# Editing a minibinder against a bacterial acetyltransferase family protein

Target sequence: MTWKVKNFNELTTTELFYIYQQRIKIFVVEQNCPYQDIDELDLTSLHVFKQSESGEIMAYGRIIAQDPRLHFGRIIVAQKYRKTGLGKELLSTILKTIEEKFPNREIEIQAQAYLEKFYGSFGFLPISEIYLEDDIPHIDMLRQV

Starting binder sequence: MELSPRLQRYVRLNNEARREFKAPIDAISAAVFAARGIVNPYERRDFRRALRRRFIDAYIASQ

The predicted pose of the binder on its target:
């Protein structure tokens, strides 16, 4: 099983189905709250994912090419694959993809504060004070070229 | 690794904007969440981040 990196128009209908199935499961169903998870950013994003033999999405993220800085989001590691290093693989693949497709671009994230060291190991530096978002400590971080 | 002078300026302005506009961002977000019945935490996060981006970008552009 290998990582796939595709523009929206390169996704097969089956790939899109499993991506959306997994996103709705995580962001809508498990929260038991309606949410318009599928938005127009999907149309212009790079989709990064790894599938099982059955087609289930094991891990997923999307890369959003915006000015002045790139972002990524909709980060998923399916529950049964958590704590297996797959999250680290996903982030490494996202960053490698960004370096290859968008050279010399900075990346900005809004990370939960407890993940500061994790993102730091990938070259992200803090660029804000710690702040609360929905009562959870966060910090803005930036990865330079 | 040190941030470039350009990025040091960005960090300063980012922190200034976050502090200056925290109250209006909180107020607008709370009003929208109540008016539209938004309870999903991912939807709330996406909204607040988009709103904050708009305020920060406008502030930086005015400097």
């Amino acid at each position: 099983m290998t990582w796939k990196v595709k523009n929206f128009n390169e996704l097969t209908t089956t790939e899109l189905f499993y991506i959306y199935q997994q996103r709705i499961k995580i962001f809508v169903v498990e929260q038991n709250c309606p949410y318009q998870d599928i938005d127009e950013l999907d149309l212009t994003s790079l989709h990064v994912f790894k599938q099982s033999e059955s087609g289930e999405i094991m891990a997923y993220g999307r890369i959003i090419a915006q000015d002045p800085r790139l972002h990524f989001g909709r980060i998923i590691v399916a529950q049964k694959y958590r704590k297996t290093g797959l999250g680290k693989e996903l982030l490494s693949t996202i960053l490698k993809t960004i370096e290859e497709k968008f050279p010399n671009r900075e990346i900005e994230i809004q990370a939960q504060a407890y993940l500061e060291k994790f993102y730091g190991s990938f070259g992200f530096l803090p660029i804000s004070e710690i702040y609360l978002e929905d009562d959870i400590p966060h910090i803005d971080m930036l990865r330079q070229v | 690794m040190e941030l470039s002078p350009r990025l040091q300026r960005y960090v300063r302005l980012n922190n200034e904007a976050r502090r200056e506009f925290k109250a209006p961002i909180d107020a607008i977000s709370a009003a929208v969440f109540a008016a539209r019945g938004i309870v999903n935490p991912y939807e709330r996060r996406d909204f607040r981040r988009a709103l904050r981006r708009r305020f920060i970008d406008a502030y930086i552009a005015s400097q």

Every structure and outcome described here is computed rather than measured, so all statements about binding are predictions.

## Trial 1: valine 11 to alanine, asparagine 15 to methionine

With these edits to its first helix, the binder comes out ahead in the prediction and becomes the running best. Ala11 still rests against target Ile127. Position 15 exchanges a hydrogen bond to the backbone of target Glu129 for packing against Ile127 and Ser128. Methionine's flexible, nonpolar chain may suit this loop, although neither edit can be credited alone.

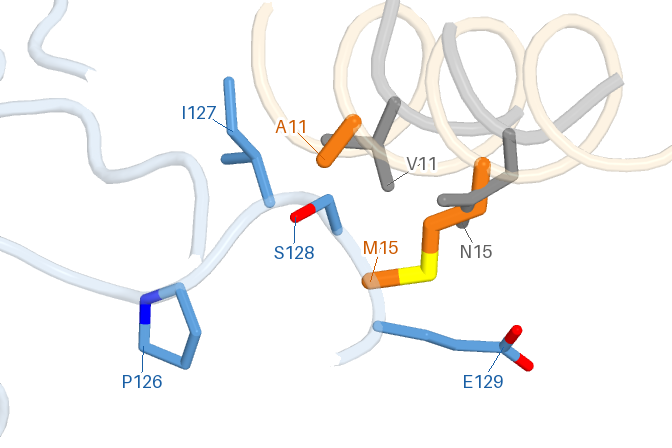
Valine 11 to alanine and asparagine 15 to methionine, with old side chains gray, new ones orange and target Pro126 to Glu129 blue. The close-ups each come from a single predicted structure, whose polar contacts are dashed; only those that persist from model to model count as bonds in the text.

## Trial 2: asparagine 14 to aspartate

This edit falls far behind the running best, with no reliable placement on the target. Binder Asn14 hydrogen-bonds to the target's Ile127 backbone and Asp140. Aspartate is similar in shape, but probably suffers from losing the amide donor and bringing negative charge beside Asp140.

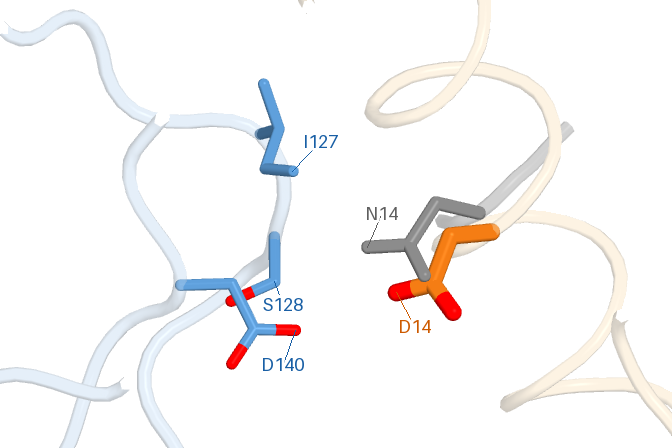
Asparagine 14 to aspartate, overlaid on the earlier pose beside target Ile127 and Asp140.

## Trial 3: leucine 7 to lysine, arginine 18 to threonine

The prediction puts this pair far behind. Binder Leu7 lies against target Glu106, Leu142 and Gln144; lysine forms a salt bridge with Glu106 but approaches the target's positive Arg69. Binder Thr18 still touches target Tyr131, yet loses arginine's hydrogen bond to it and the salt bridge to Asp140. Either change in charge could be responsible.

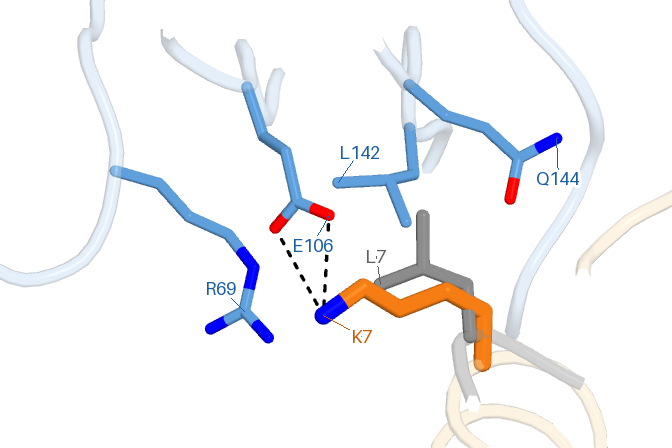
Leucine 7 to lysine among target Arg69, Glu106, Leu142 and Gln144.

## Trial 4: arginine 49 to lysine

The variant finishes about level with the running best and is not kept. In the binder's second helix, Lys49 stays against target Glu133 but lacks arginine's salt bridge to it and hydrogen bond to Gln110. Those bonds therefore seem to contribute little.

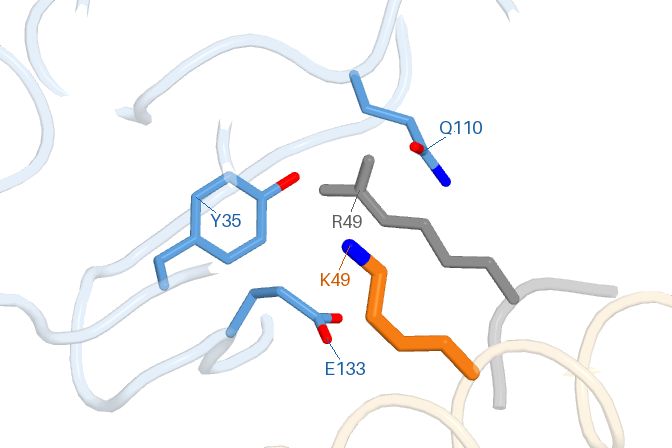
Arginine 49 to lysine near target Gln110 and Glu133.

## Trial 5: tyrosine 42 to phenylalanine, arginine 45 to histidine

These edits leave the prediction essentially unchanged, and neither is carried forward. Binder Tyr42 meets target Tyr35 and Gln36, whereas phenylalanine meets Phe27, Gln31 and Tyr35, suggesting that the ring can serve without its hydroxyl. Binder His45 hydrogen-bonds to target Glu133 and removes a like charge near Arg74, while binder Arg49 loses its salt bridge. Gains and losses may cancel.

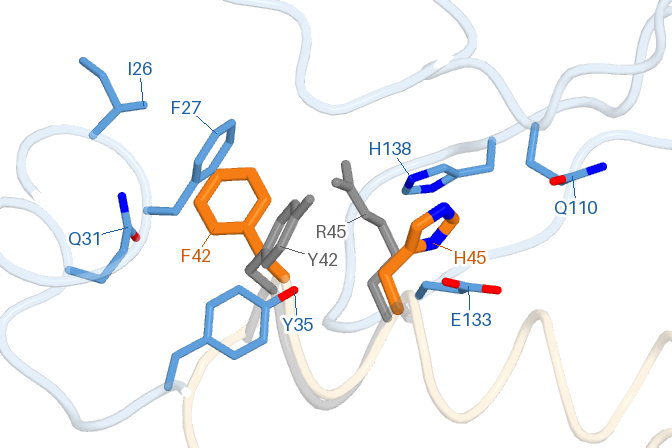
Tyrosine 42 to phenylalanine and arginine 45 to histidine near target Phe27, Tyr35 and Glu133, with the old binder overlaid on the new pose.

## Trial 6: leucine 3 to arginine, arginine 53 to histidine

This design comes out far behind, and its position on the target is uncertain. In the running best, Leu3 lies against target Leu125, and Arg53 pairs with target Glu108 despite nearby Arg69. The edits plausibly disturb both a nonpolar contact and a salt bridge, since histidine is shorter and mostly neutral.

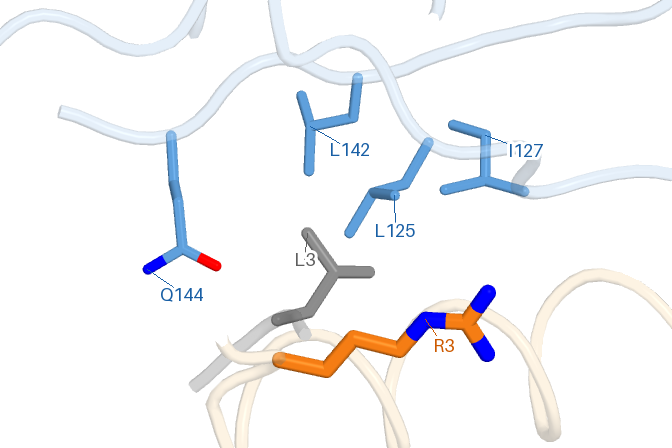
Leucine 3 to arginine with target Leu125, Ile127, Leu142 and Gln144.

## Trial 7: tyrosine 10 to tryptophan

The larger ring comes out behind in the prediction. Binder Tyr10 hydrogen-bonds to target Arg69 and Glu108 and nestles against both, along with Ile127 and Leu142. Tryptophan retains only the packing with Arg69 and Ile127. This partly charged patch appears to prefer a ring tipped with a hydroxyl.

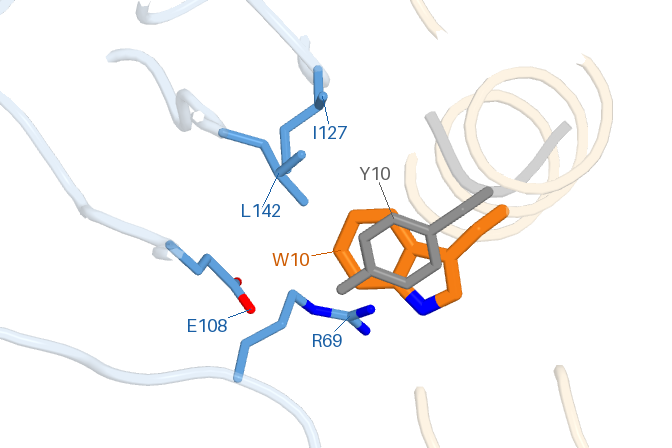
Tyrosine 10 to tryptophan among target Arg69, Glu108, Ile127 and Leu142.

## Trial 8: leucine 3 to histidine, tyrosine 42 to isoleucine

Together these edits land behind the running best. Binder His3 only grazes target Leu125, where leucine packs closely. Binder Ile42 keeps contact with target Tyr35 and trades Gln36 for Cys33. Poorer nonpolar contact at position 3 or the missing ring at 42 could explain the result.

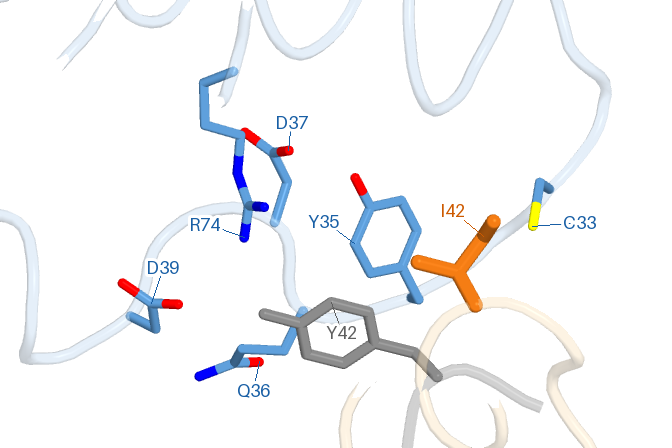
Tyrosine 42 to isoleucine beside target Cys33, Tyr35 and Gln36.

## Trial 9: alanine 11 to valine, lysine 22 to arginine

The prediction places this variant behind. Binder position 22 makes no lasting target contact with either side chain, and Val11 touches target Ile127 as alanine does. However, binder Tyr10 loses contact with target Ile127 and Leu142, and binder Asn14 loses its bond to the Ile127 backbone. The bulkier valine may displace these neighbors, though it is not tested alone.

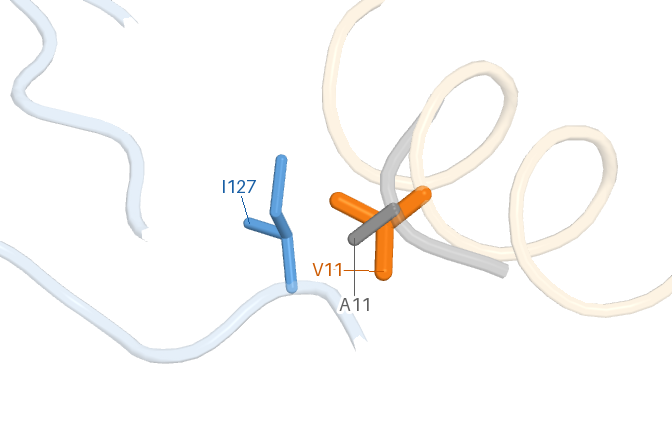
Alanine 11 to valine beside target Ile127.

## Trial 10: methionine 1 to leucine, leucine 3 to arginine

These edits to the binder's opening loop come out far behind. Leu1 settles against target Gly123 and Leu125, where methionine only brushes the latter. Binder Arg3 replaces packing against Leu125 with a hydrogen bond to the target's Pro126 backbone. The backbones of binder Glu2 and Ser4 lose their bonds to target Gln144, and the new contacts apparently fail to compensate.

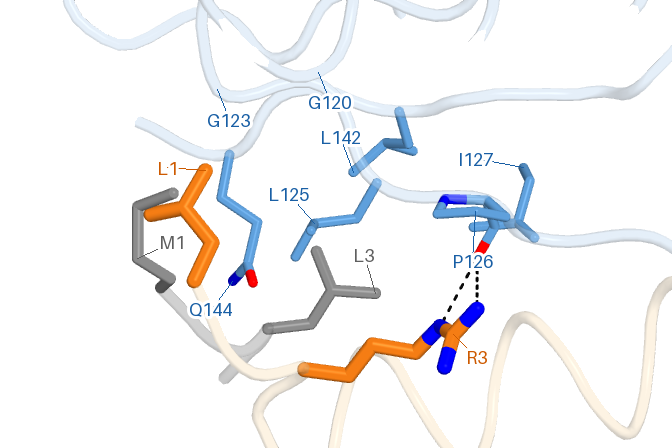
Methionine 1 to leucine and leucine 3 to arginine near target Gly123, Leu125, Pro126 and Gln144.

## Trial 11: leucine 7 to phenylalanine, alanine 11 to leucine

The design drops far behind, without a dependable binding arrangement. In the running best, Leu7 already touches target Glu106, Leu142 and Gln144, and Ala11 sits against target Ile127. Enlarging both probably crowds this face of the helix.

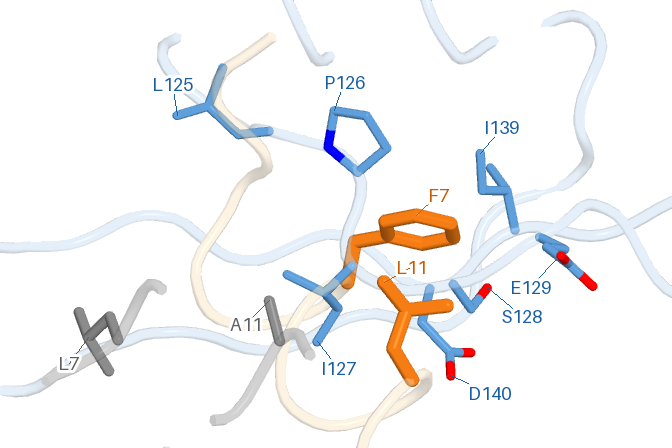
Leucine 7 to phenylalanine and alanine 11 to leucine, overlaid on the earlier pose near target Leu125 to Glu129.

## Trial 12: leucine 7 to glutamine, tyrosine 42 to asparagine

This pair comes out behind in the prediction. Binder Gln7 keeps leucine's contact with target Leu142 and hydrogen-bonds to Glu106 and Gln144. Binder Asn42 leaves target Gln36, bonds to Gln31 and touches Cys33 and Tyr35. Amides must shed water to form such bonds, so they may not repay the loss of nonpolar surface.

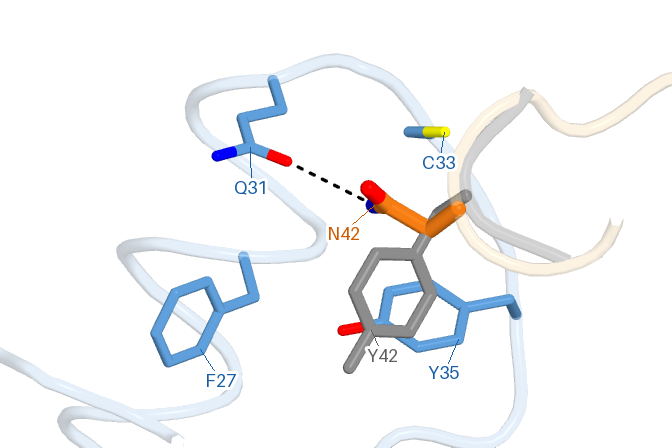
Tyrosine 42 to asparagine near target Gln31, Cys33 and Tyr35, with the old binder overlaid on the new pose.

## Trial 13: arginine 52 to asparagine

This edit moves ahead in the prediction and joins the running best. Binder Arg52 only skims target Glu133, and asparagine makes no persistent contact. Elsewhere, binder Tyr42 and Arg49 lose interactions with target Gln36 and Gln110, respectively. The contacts do not explain the gain.

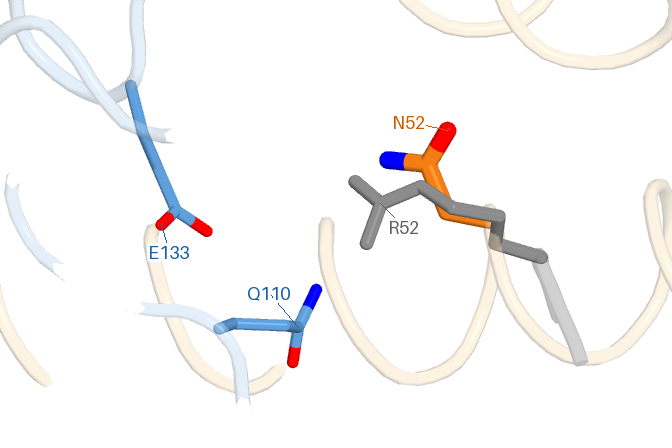
Arginine 52 to asparagine near target Gln110 and Glu133.

## Trial 14: leucine 7 to alanine, alanine 30 to glutamate

The pair comes out ahead, and both edits are carried forward. Binder Ala7 touches target Gln144 in place of leucine's contacts with Glu106 and Leu142. Binder Leu3 now reaches target Ile127 and binder Ser4 gains a hydrogen bond to Gln144, although binder Arg6 loses its salt bridge to Glu106. A smaller residue may let this end settle closer. Position 30 has no stable target contact before or after, but its contribution cannot be excluded.

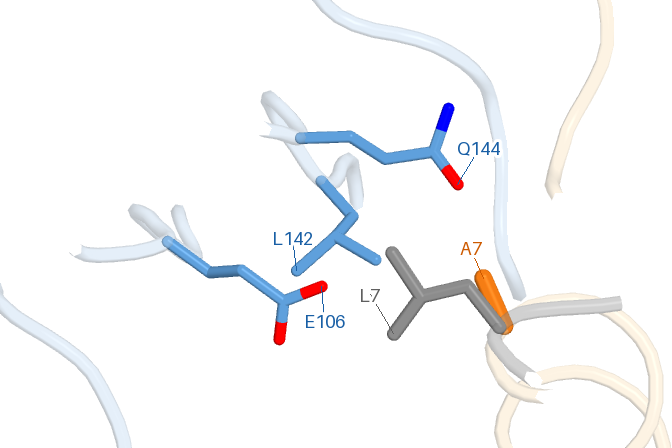
Leucine 7 to alanine beside target Glu106, Leu142 and Gln144.

## Trial 15: tyrosine 10 to aspartate, arginine 18 to threonine

The prediction leaves this variant far behind and cannot place it reliably. The edits remove the binder ring that lies against target Arg69, Glu108 and Ile127, and the arginine that bonds to target Tyr131 and Asp140. Both losses probably matter, and aspartate may also repel Glu108.

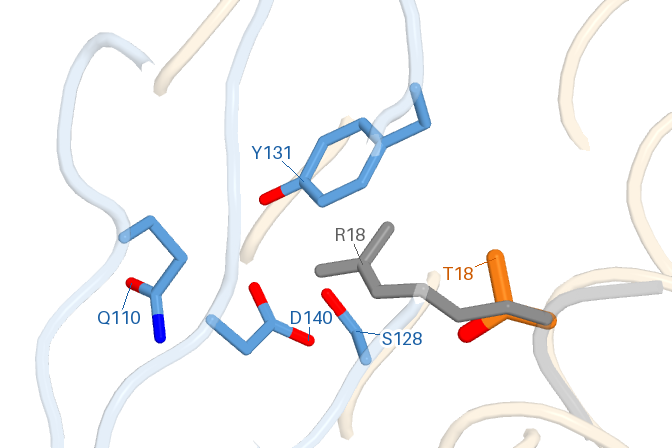
Arginine 18 to threonine, overlaid on the earlier pose near target Tyr131 and Asp140.

## Trial 16: asparagine 14 to tyrosine, tyrosine 42 to arginine

This combination ends far behind, with no trustworthy model of the complex. Tyrosine is probably too large to reproduce the bonds from binder Asn14 to target Ile127 and Asp140. Arginine puts a charge where the binder's Tyr42 ring meets target Phe27, Gln31 and Tyr35, which may add to the cost.

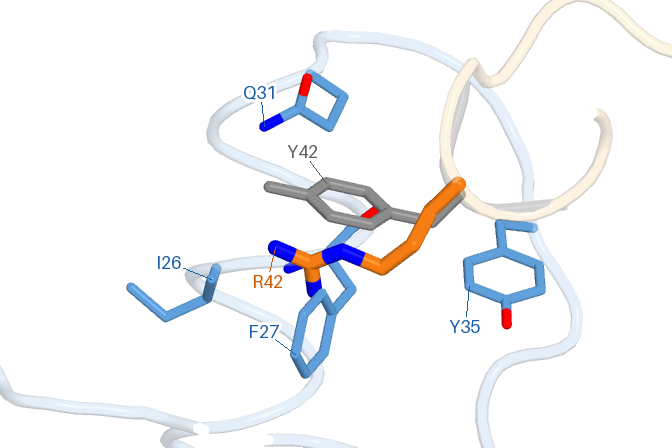
Tyrosine 42 to arginine, overlaid on the earlier pose near target Phe27, Gln31 and Tyr35.

## The final design

The overall best is the design from trial 14, which comes out far ahead of the start with a confidently predicted interface. Its new residues are Ala7, Ala11, Met15, Glu30 and Asn52.

Final binder sequence: MELSPRAQRYARLNMEARREFKAPIDAISEAVFAARGIVNPYERRDFRRALNRRFIDAYIASQ

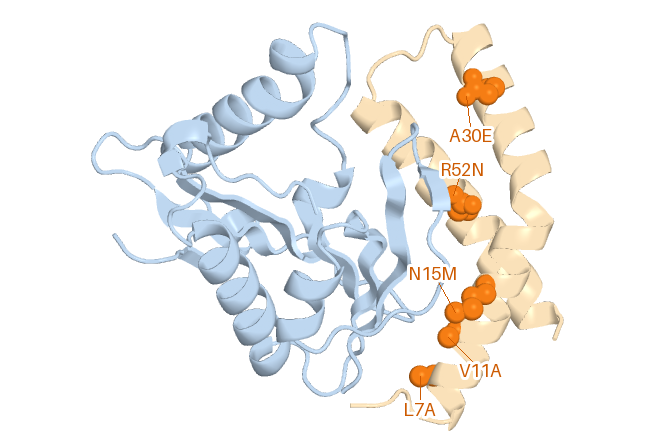
The final complex, with the target pale blue, the binder pale orange and side chains that differ from the start as orange spheres.

## What this target wants from a binder

On the binder's first helix, the predictions favor tyrosine at 10, reaching target Arg69 and Glu108, and a neutral amide at 14, bonding to the target's Ile127 backbone and Asp140. Single edits support both preferences. Paired edits suggest small residues at binder positions 7 and 11, methionine at 15 against target Ile127, leucine at 3 against target Leu125, and arginine at 18 for target Tyr131 and Asp140.

On the second helix, the predictions lean toward an aromatic ring at 42 beside target Tyr35, tolerate lysine at 49 and prefer asparagine to arginine at 52. Binder Asp46 and Arg53 form salt bridges with target Arg74 and Glu108, respectively, though neither is tested alone. The changes to avoid, by these predictions, are charge at binder position 3, added bulk at 7 and 11, acidic or oversized residues at 10 and 14, and a short side chain at 18.